The target was the bacterial ATP-dependent Clp protease adapter protein ClpS.

Target sequence: MSTEQPAVTVRPAVSFAVASDEELERPYRVIVQNDDVTPMDFVVIVLRVFFGLDLARAEQVMLTAHYEGRALVTVLPLQEAQERVYQAHHAAREAGYPLTFYLEPDEQ

Starting nanobody, numbered sequentially along the chain: QLQLVESGGGLVQAGGSLRLSCTASGSVALMGWFRQGPGKEREFVAVILWKSGNTYYVDSVKGRFTISRDNAKNTLYLQMNSLKSEDTAVYYCAAYAGRDSRYLYWGKGTRVTVSS

Predicted starting complex, target first:
């Protein structure tokens, strides 16, 4: 039996080749990008399943992405953010949808 | 149009088990279970990606509930073990048919009541 590993596609804001242990703990903004294909209810499910948002917050994020083109999902340490975005992309691509997340450093 | 038919709900004693089933009338890309308890909003329970079989659960049911599917019967299952009173709800089957669909399809629901 073979196990296929899904390809990881993350839009990193980090420019260096390998993130240090210190950088992996730094907070990053997880951003969802609007597209015209992915159903709104699917976006809400992904936000709840992979990012732990309650229904009200997930609907707010989905609507913000729909009307403004993108939305902040949550802030997570870089390592956790990368893993959750990977899982979300894998689920979306298996369902046939182009839903995309990317990461930006959470700078003040 | 995709139709979803649930079965398997009922009255069960706390600590007991139930198995829910949901049969889809056509191809699906993703199926899952949601539930709505008394006075609560509908909440996510579990989802399975149809092609890969990968599964994801809400934390409150991990280790107690198992989602699975039978591709030949186009049927989704939810095995619910160690049931608690807080699991009392109407359980809804949900599915996406894939890229050509812009809607999440819902079954009519099946009631699960857990008595203490």
């Amino acid at each position: 039996m073979s196990t296929e590993q899904p390809a990881v596609t993350v839009r990193p804001a980090v420019s260096f080749a390998v993130a240090s242990d210190e950088e992996l703990e730094r907070p990053y903004r997880v951003i969802v990008q609007n597209d015209d294909v992915t159903p709104m209810d699917f976006v809400v499910i992904v936000l709840r399943v992979f990012f732990g948002l309650d229904l009200a917050r997930a609907e707010q994020v989905m609507l913000t992405a729909h009307y403004e083109g993108r939305a902040l999902v949550t802030v997570l340490p870089l390592q956790e953010a990368q893993e959750r975005v990977y899982q979300a992309h894998h689920a979306a691509r298996e369902a046939g949808y182009p839903l995309t997340f990317y990461l930006e450093p959470d700078e003040q | 149009q995709l139709q979803l038919v649930e079965s398997g709900g009922g009255l069960v004693q706390a600590g007991g088990s139930l198995r829910l089933s949901c049969t889809a009338s056509g191809s699906v890309a993703l199926m899952g279970w949601f539930r709505q308890g008394p006075g609560k909003e509908r909440e996510f329970v579990a989802v399975i990606l149809w092609k890969s079989g990968n599964t994801y659960y809400v934390d409150s049911v991990k280790g107690r509930f198992t989602i699975s599917r039978d591709n030949a019967k186009n049927t989704l299952y939810l095995q619910m073990n160690s049931l608690k009173s807080e699991d009392t709800a109407v359980y809804y089957c949900a599915a996406y048919a894939g890229r050509d669909s812009r809607y999440l399809y819902w079954g009519k629901g099946t009631r699960v009541t857990v008595s203490s």

All structures and binding effects here were computed, and only experiments could confirm them.

## Design 1: Gly53 and Gly98

Serine in place of the binder's Gly53, with arginine in place of Gly98, was predicted to weaken binding. Gly53 had no steady contact, while Gly98 had hydrogen-bonded through its backbone to target Tyr97. Arginine may have crowded that approach, but the variant had no reliable pose to inspect. The starting design remained the incumbent.

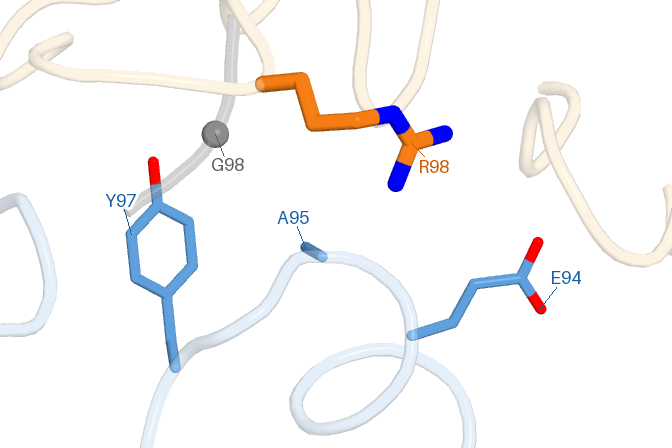
Arginine in place of Gly98, overlaid on the earlier pose near target Glu94, Ala95 and Tyr97, with old in gray, new in orange and target in blue. Each close-up shows one of several predicted models, with close polar atoms joined by dashes; some don't hold up in repeat predictions, and the text doesn't count them.

## Design 2: Tyr56 and Tyr96

With aspartate in place of Tyr56 and methionine in place of Tyr96, the modelled binder performed worse than the incumbent. Tyr56 had rested against target Phe50, and Tyr96 against target Asp41 and Phe42, hydrogen-bonding to their backbone. The new pose was uncertain, but removing both rings plausibly cost nonpolar packing.

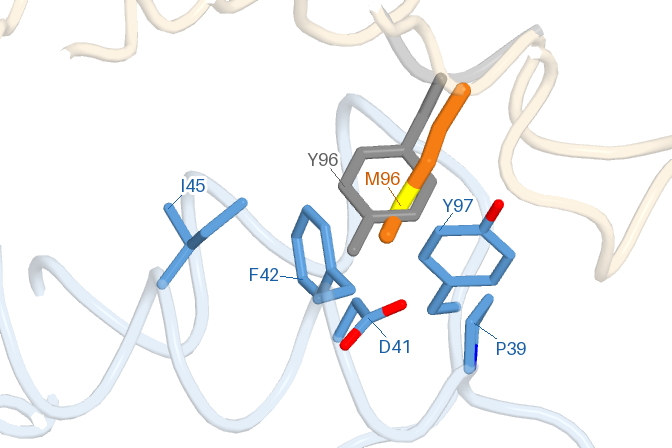
Methionine in place of Tyr96, near target Asp41, Phe42 and Ile45.

## Design 3: Ala29 and Tyr96

Leucine in place of both Ala29 and Tyr96 hurt predicted binding. Ala29 had touched target Ala95, and leucine could not reproduce Tyr96's flat ring or hydroxyl. The variant could not be placed reliably, and neither mutation could be blamed alone.

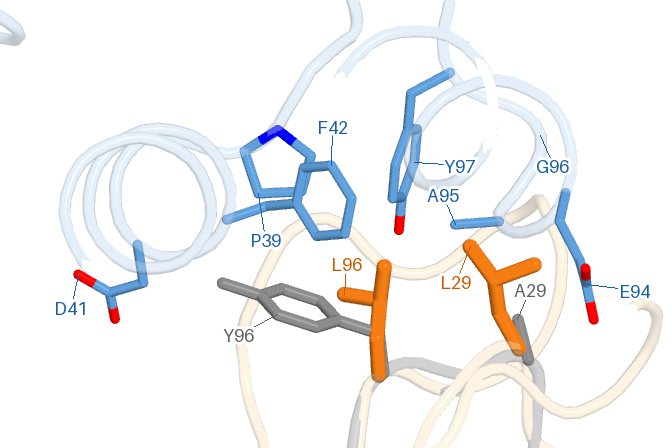
Leucines in place of Ala29 and Tyr96, overlaid on the earlier pose near target Phe42 and Ala95.

## Design 4: Ala29 and Ser101

The binder received phenylalanine in place of Ala29 and methionine in place of Ser101. A large predicted impairment followed. The original small residues had met target Ala95 and made a backbone hydrogen bond to target Tyr97, respectively. Added bulk may have obstructed docking, though no dependable pose showed how.

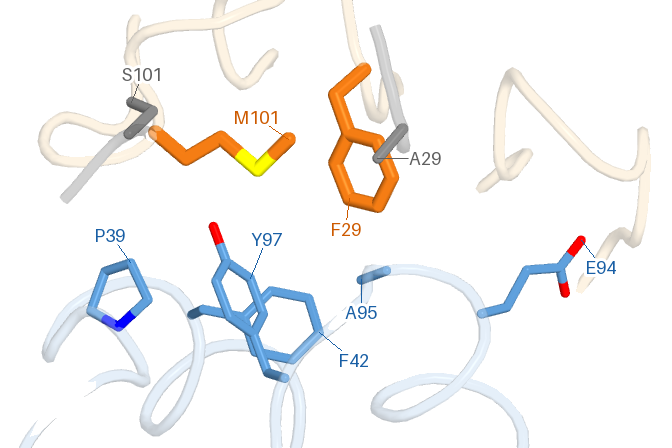
Phenylalanine in place of Ala29 and methionine in place of Ser101, near target Ala95 and Tyr97.

## Design 5: Ser52

On this prediction, alanine in place of Ser52 would make binding weaker. Serine had hydrogen-bonded to target Glu94 through both backbone and side chain. The new pose was unresolved, but alanine lacks only the hydroxyl, suggesting that this donor to the acidic residue mattered.

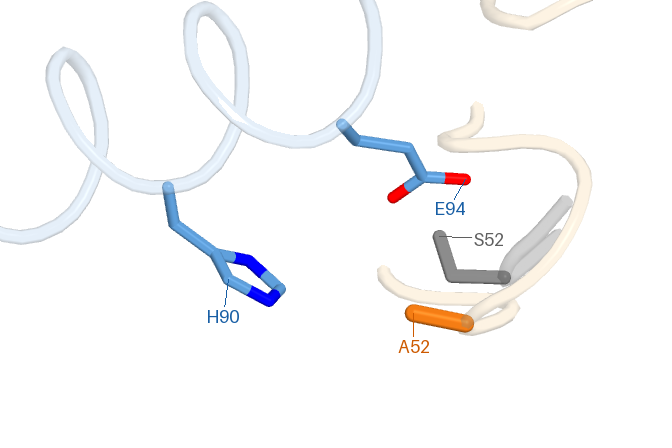
Alanine in place of Ser52, near target His90 and Glu94.

## Design 6: Asp100 and Ser101

The variant with proline in place of Asp100 and aspartate in place of Ser101 was predicted to outperform the incumbent, and replaced it. Position 100 still made no steady contact, and position 101 kept its backbone bond to target Tyr97. Binder Arg99 gained packing against target Val37 and Tyr97, while Gly98 lost its bond. Proline restricts the backbone, so the pair may have helped by reshaping the loop.

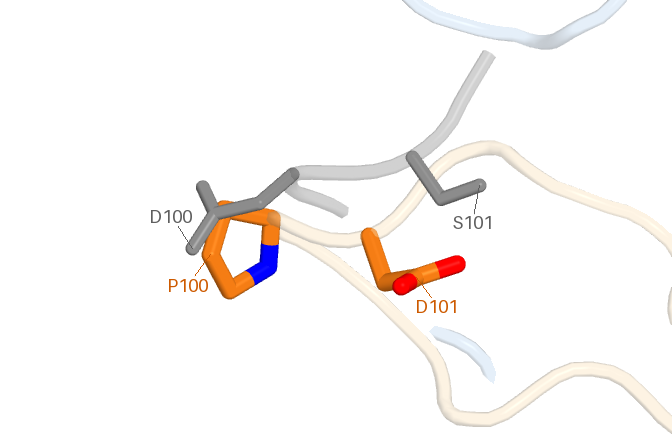
Proline in place of Asp100 and aspartate in place of Ser101, with no target residue near enough to draw.

## Design 7: Tyr56 and Arg102

Glutamate in place of Tyr56, with asparagine in place of Arg102, badly hurt computed binding. Tyr56 had lain against target Phe50 and Gln87, whereas glutamate met target Val49 and Phe50, probably poor surroundings for a charge. Position 102 stayed against target Pro39 but exchanged a hydrogen bond to target Val37's backbone for one to target Tyr97.

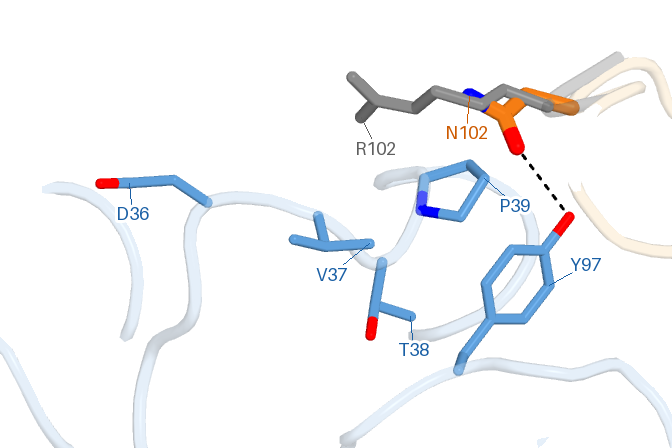
Asparagine in place of Arg102, near target Val37, Pro39 and Tyr97.

## Design 8: Gly98 and Arg99

Next came tryptophan in place of Gly98 and asparagine in place of Arg99. Predicted binding suffered. Tryptophan gained packing against target Glu94 and Ala95, but position 99 lost its contacts with target Val37, Ala95, Gly96 and Tyr97. Binder Asp101 and Arg102 also lost hydrogen bonds, and the losses apparently outweighed the gain.

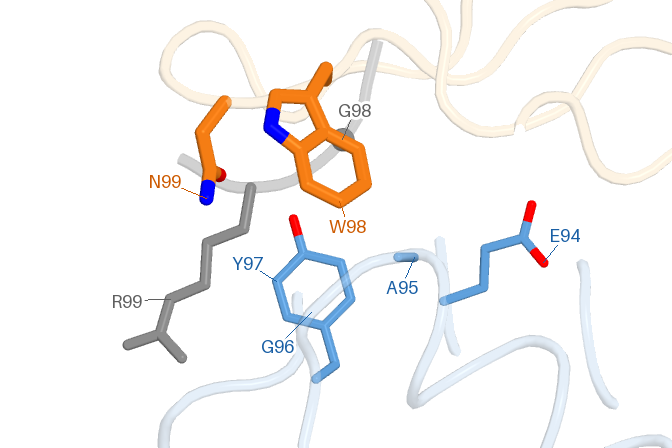
Tryptophan in place of Gly98 and asparagine in place of Arg99, near target Ala95 and Tyr97, with the old binder overlaid on the new pose.

## Design 9: Arg99 and Arg102

Glycine in place of both Arg99 and Arg102 was expected to strengthen binding, and this became the incumbent. The arginine contacts largely vanished, but Gly99's backbone bonded to target Tyr97, which also gained packing and a hydrogen bond from binder Tyr96. Elsewhere, Tyr96 lost its bond to target Phe42, Asp101 its bond to target Tyr97, and Phe34 its contact with target Ile45. The trimmed loop may have fitted better despite those losses.

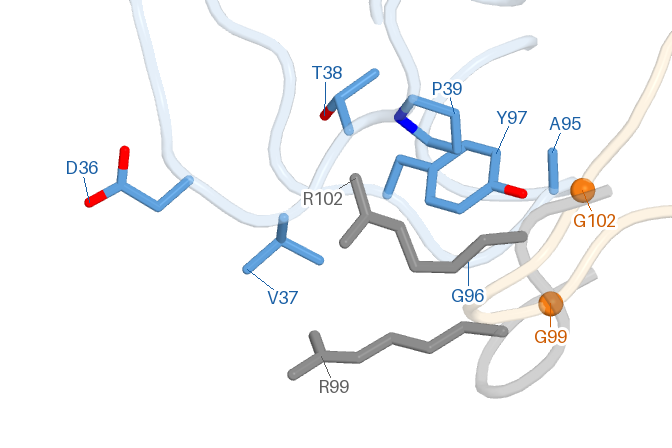
Glycines in place of Arg99 and Arg102, near target Val37, Pro39 and Tyr97.

## Design 10: Gly99

With isoleucine in place of Gly99, the modelled variant performed far worse than the incumbent. Isoleucine leaned against target Gly96 and Tyr97, but the backbone bond to the latter disappeared, as did binder Tyr96's contact with target Ile45. A branched side chain probably disfavored the backbone shape glycine had allowed.

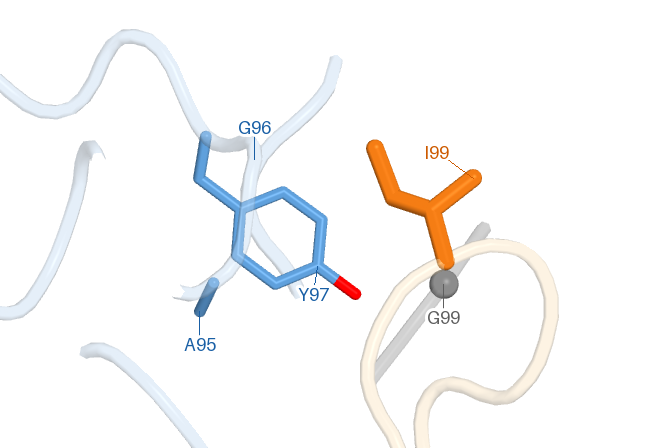
Isoleucine in place of Gly99, near target Gly96 and Tyr97.

## Design 11: Ser52

Asparagine in place of Ser52 sharply hurt predicted binding. No trustworthy pose emerged to preserve serine's bonds to target Glu94. Since asparagine can also donate hydrogen bonds, this result and the earlier alanine suggested that the site favored a short donor.

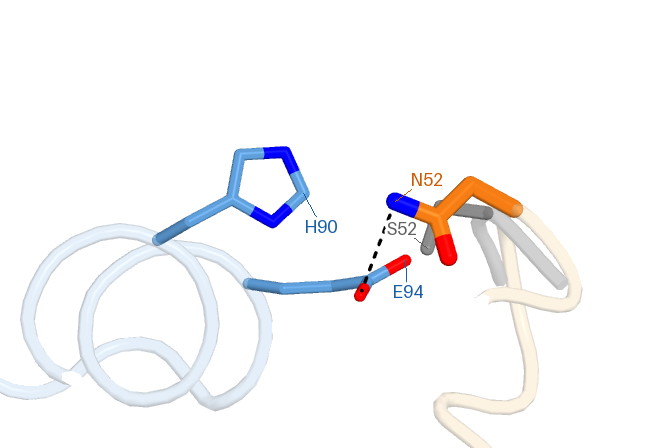
Asparagine in place of Ser52, near target His90 and Glu94.

## Design 12: Tyr96

The binder took phenylalanine in place of Tyr96. Computed binding improved, giving a new incumbent. The hydrogen bond to target Tyr97 went, but the ring stayed against target Asp41, Phe42, Ile45 and Tyr97 and also reached Pro39. Binder Leu104 gained packing and a backbone bond to target Asp41, Val47 met target Val49, and Ala29 eased off target Ala95. This mostly nonpolar pocket seemed to prefer a ring without a hydroxyl.

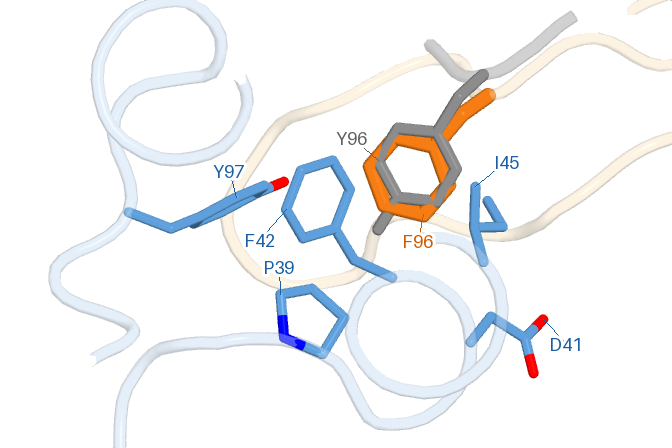
Phenylalanine in place of Tyr96, among target Pro39, Phe42, Ile45 and Tyr97.

## Design 13: Phe96

On this prediction, alanine in place of Phe96 would make binding much weaker. Of the ring's partners, only target Phe42 remained, and Leu104 lost its bond to target Asp41. Renewed contacts from binder Ala29 and Phe34 apparently could not offset an underfilled pocket.

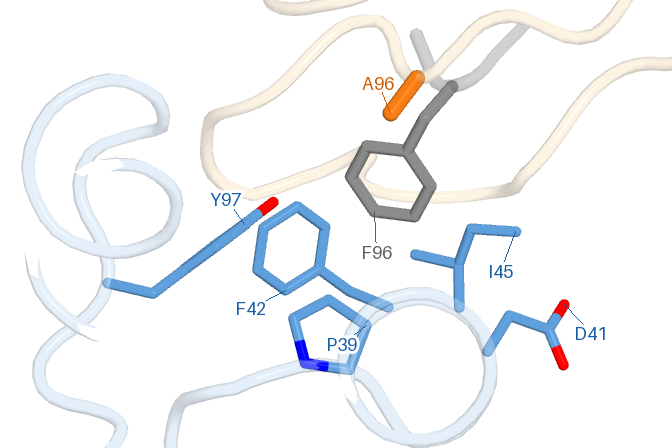
Alanine in place of Phe96, among target Pro39, Phe42, Ile45 and Tyr97.

## Design 14: Leu49 and Leu104

The variant with isoleucine in place of both Leu49 and Leu104 fared far worse than the incumbent in prediction. Position 49 still touched target Ala91 and Glu94, and position 104 target Asp41 and Ile45. However, the backbone bond from 104 disappeared, and Phe96 left target Pro39. Branching nearer the backbone may have spoiled the fit at either site.

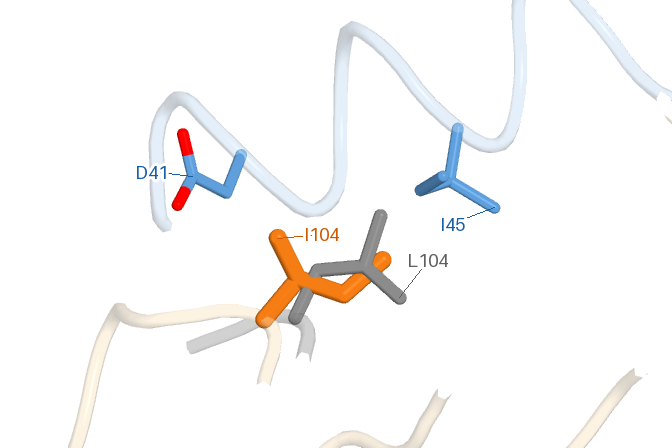
Isoleucine in place of Leu104, near target Asp41 and Ile45.

## Design 15: Phe96 and Gly102

Lysine in place of Phe96, with leucine in place of Gly102, severely hurt modelled binding. The pose shifted, leaving lysine touching only target Tyr97. Leu102 also met that tyrosine and bonded to it through its backbone, but binder Gly99 and Leu104 lost their bonds. A flexible, charged chain was probably a poor substitute for the ring.

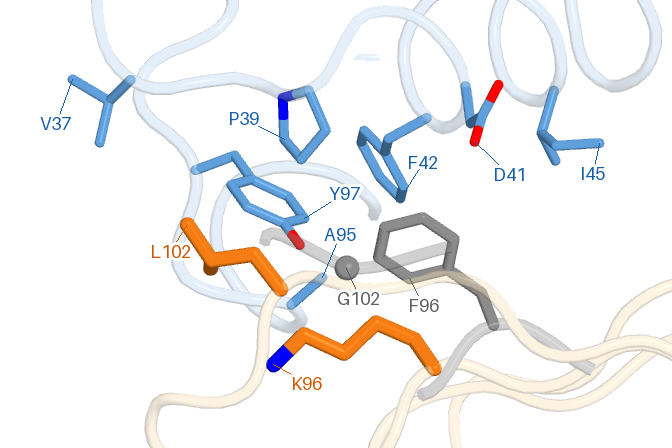
Lysine in place of Phe96 and leucine in place of Gly102, near target Pro39, Phe42 and Tyr97.

## Design 16: Ala29 and Gly99

This design put tryptophan in place of Ala29 and lysine in place of Gly99. Expected binding dropped steeply. Tryptophan pressed against target Glu94 and Ala95, which alanine had only grazed. Lysine made little contact and lost the backbone bond to target Tyr97, while Phe96 left target Ile45. The resemblance to design 10 pointed tentatively to position 99.

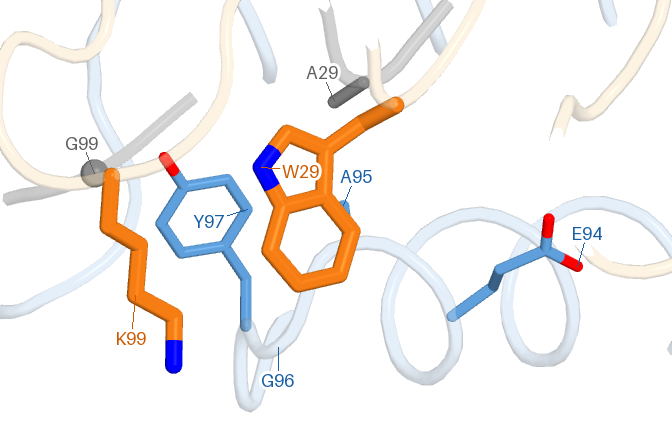
Tryptophan in place of Ala29 and lysine in place of Gly99, near target Glu94, Ala95 and Tyr97.

## Design 17: Leu49 and Tyr56

Tyrosine in place of Leu49, with glycine in place of Tyr56, was predicted to make binding far weaker. The variant's placement was uncertain. Tyrosine might have crowded target Ala91 and Glu94, while glycine offered no side chain to cover target Phe50 and Gln87.

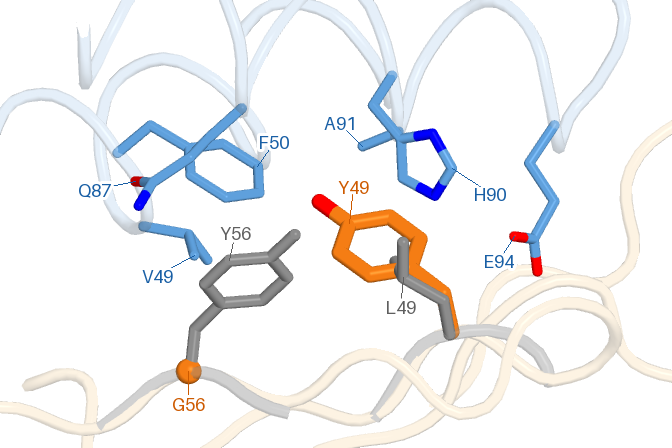
Tyrosine in place of Leu49 and glycine in place of Tyr56, overlaid on the earlier pose near target Phe50 and Ala91.

## Design 18: Leu49 and Gly102

With phenylalanine in place of Leu49 and alanine in place of Gly102, computed performance fell far below the incumbent's. Phenylalanine kept target Ala91 but lost Glu94, and alanine sat against target Pro39, which glycine had only brushed. These modest contact changes did not explain so large a drop.

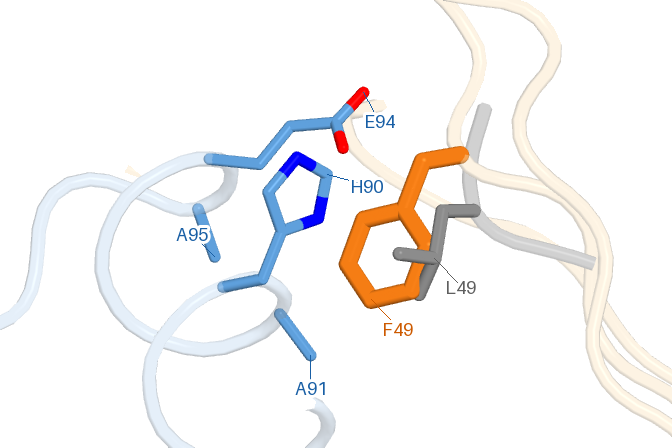
Phenylalanine in place of Leu49, near target Ala91 and Glu94.

## Design 19: Gly102

Asparagine in place of Gly102 greatly hurt predicted binding. It settled against target Pro39, while Phe96 lost target Pro39 and Tyr97, and Phe34 switched from target Arg48 to Ile45. New contacts from binder Ala29 and Trp50 did not compensate. The added side chain may have nudged Phe96 out of position.

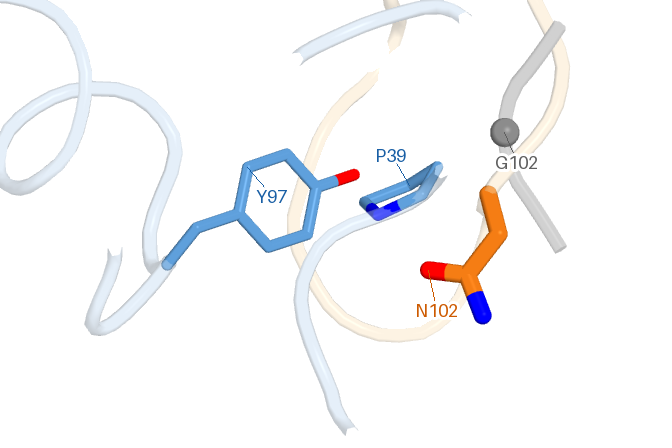
Asparagine in place of Gly102, near target Pro39 and Tyr97.

## What the predictions favored

Design 12 was best overall, with predicted binding far better than the start's. It carried Phe96, Gly99, Pro100, Asp101 and Gly102, and its interface was modelled with confidence.

Final sequence: QLQLVESGGGLVQAGGSLRLSCTASGSVALMGWFRQGPGKEREFVAVILWKSGNTYYVDSVKGRFTISRDNAKNTLYLQMNSLKSEDTAVYYCAAFAGGPDGYLYWGKGTRVTVSS

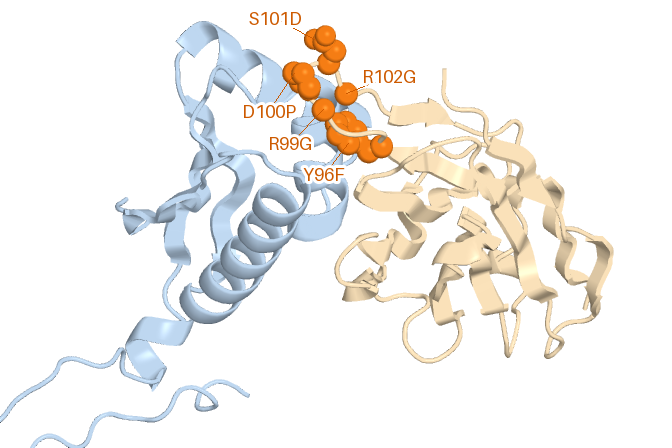
The final complex, with target in pale blue, binder in pale orange and side chains differing from the start as orange spheres.

The predictions favored a nonpolar aromatic ring at binder position 96, among target Pro39, Asp41, Phe42, Ile45 and Tyr97. Nearby, they favored glycine at 99, bonding to target Tyr97, and at 102, leaving room beside target Pro39. Pro100 and Asp101 helped as a pair, perhaps through loop shape.

Along the target's helices, the preferred binder kept Ser52 as a short donor to target Glu94, which Lys51 also held. It kept Tyr56 against target Phe50 and Gln87, Leu49 against target Ala91 and Glu94, and Leu104 against target Asp41 and Ile45, although these three were changed only in double mutants.

The predictions disfavored losing the ring at 96, adding side chains to the final glycines at 99 or 102, and replacing Ser52. Variants with an acid at 56 or more bulk at 29 or 49 also did poorly, always alongside a second mutation. Extra contact generally did not pay when it disturbed the ring at 96 or the backbone bond from Gly99.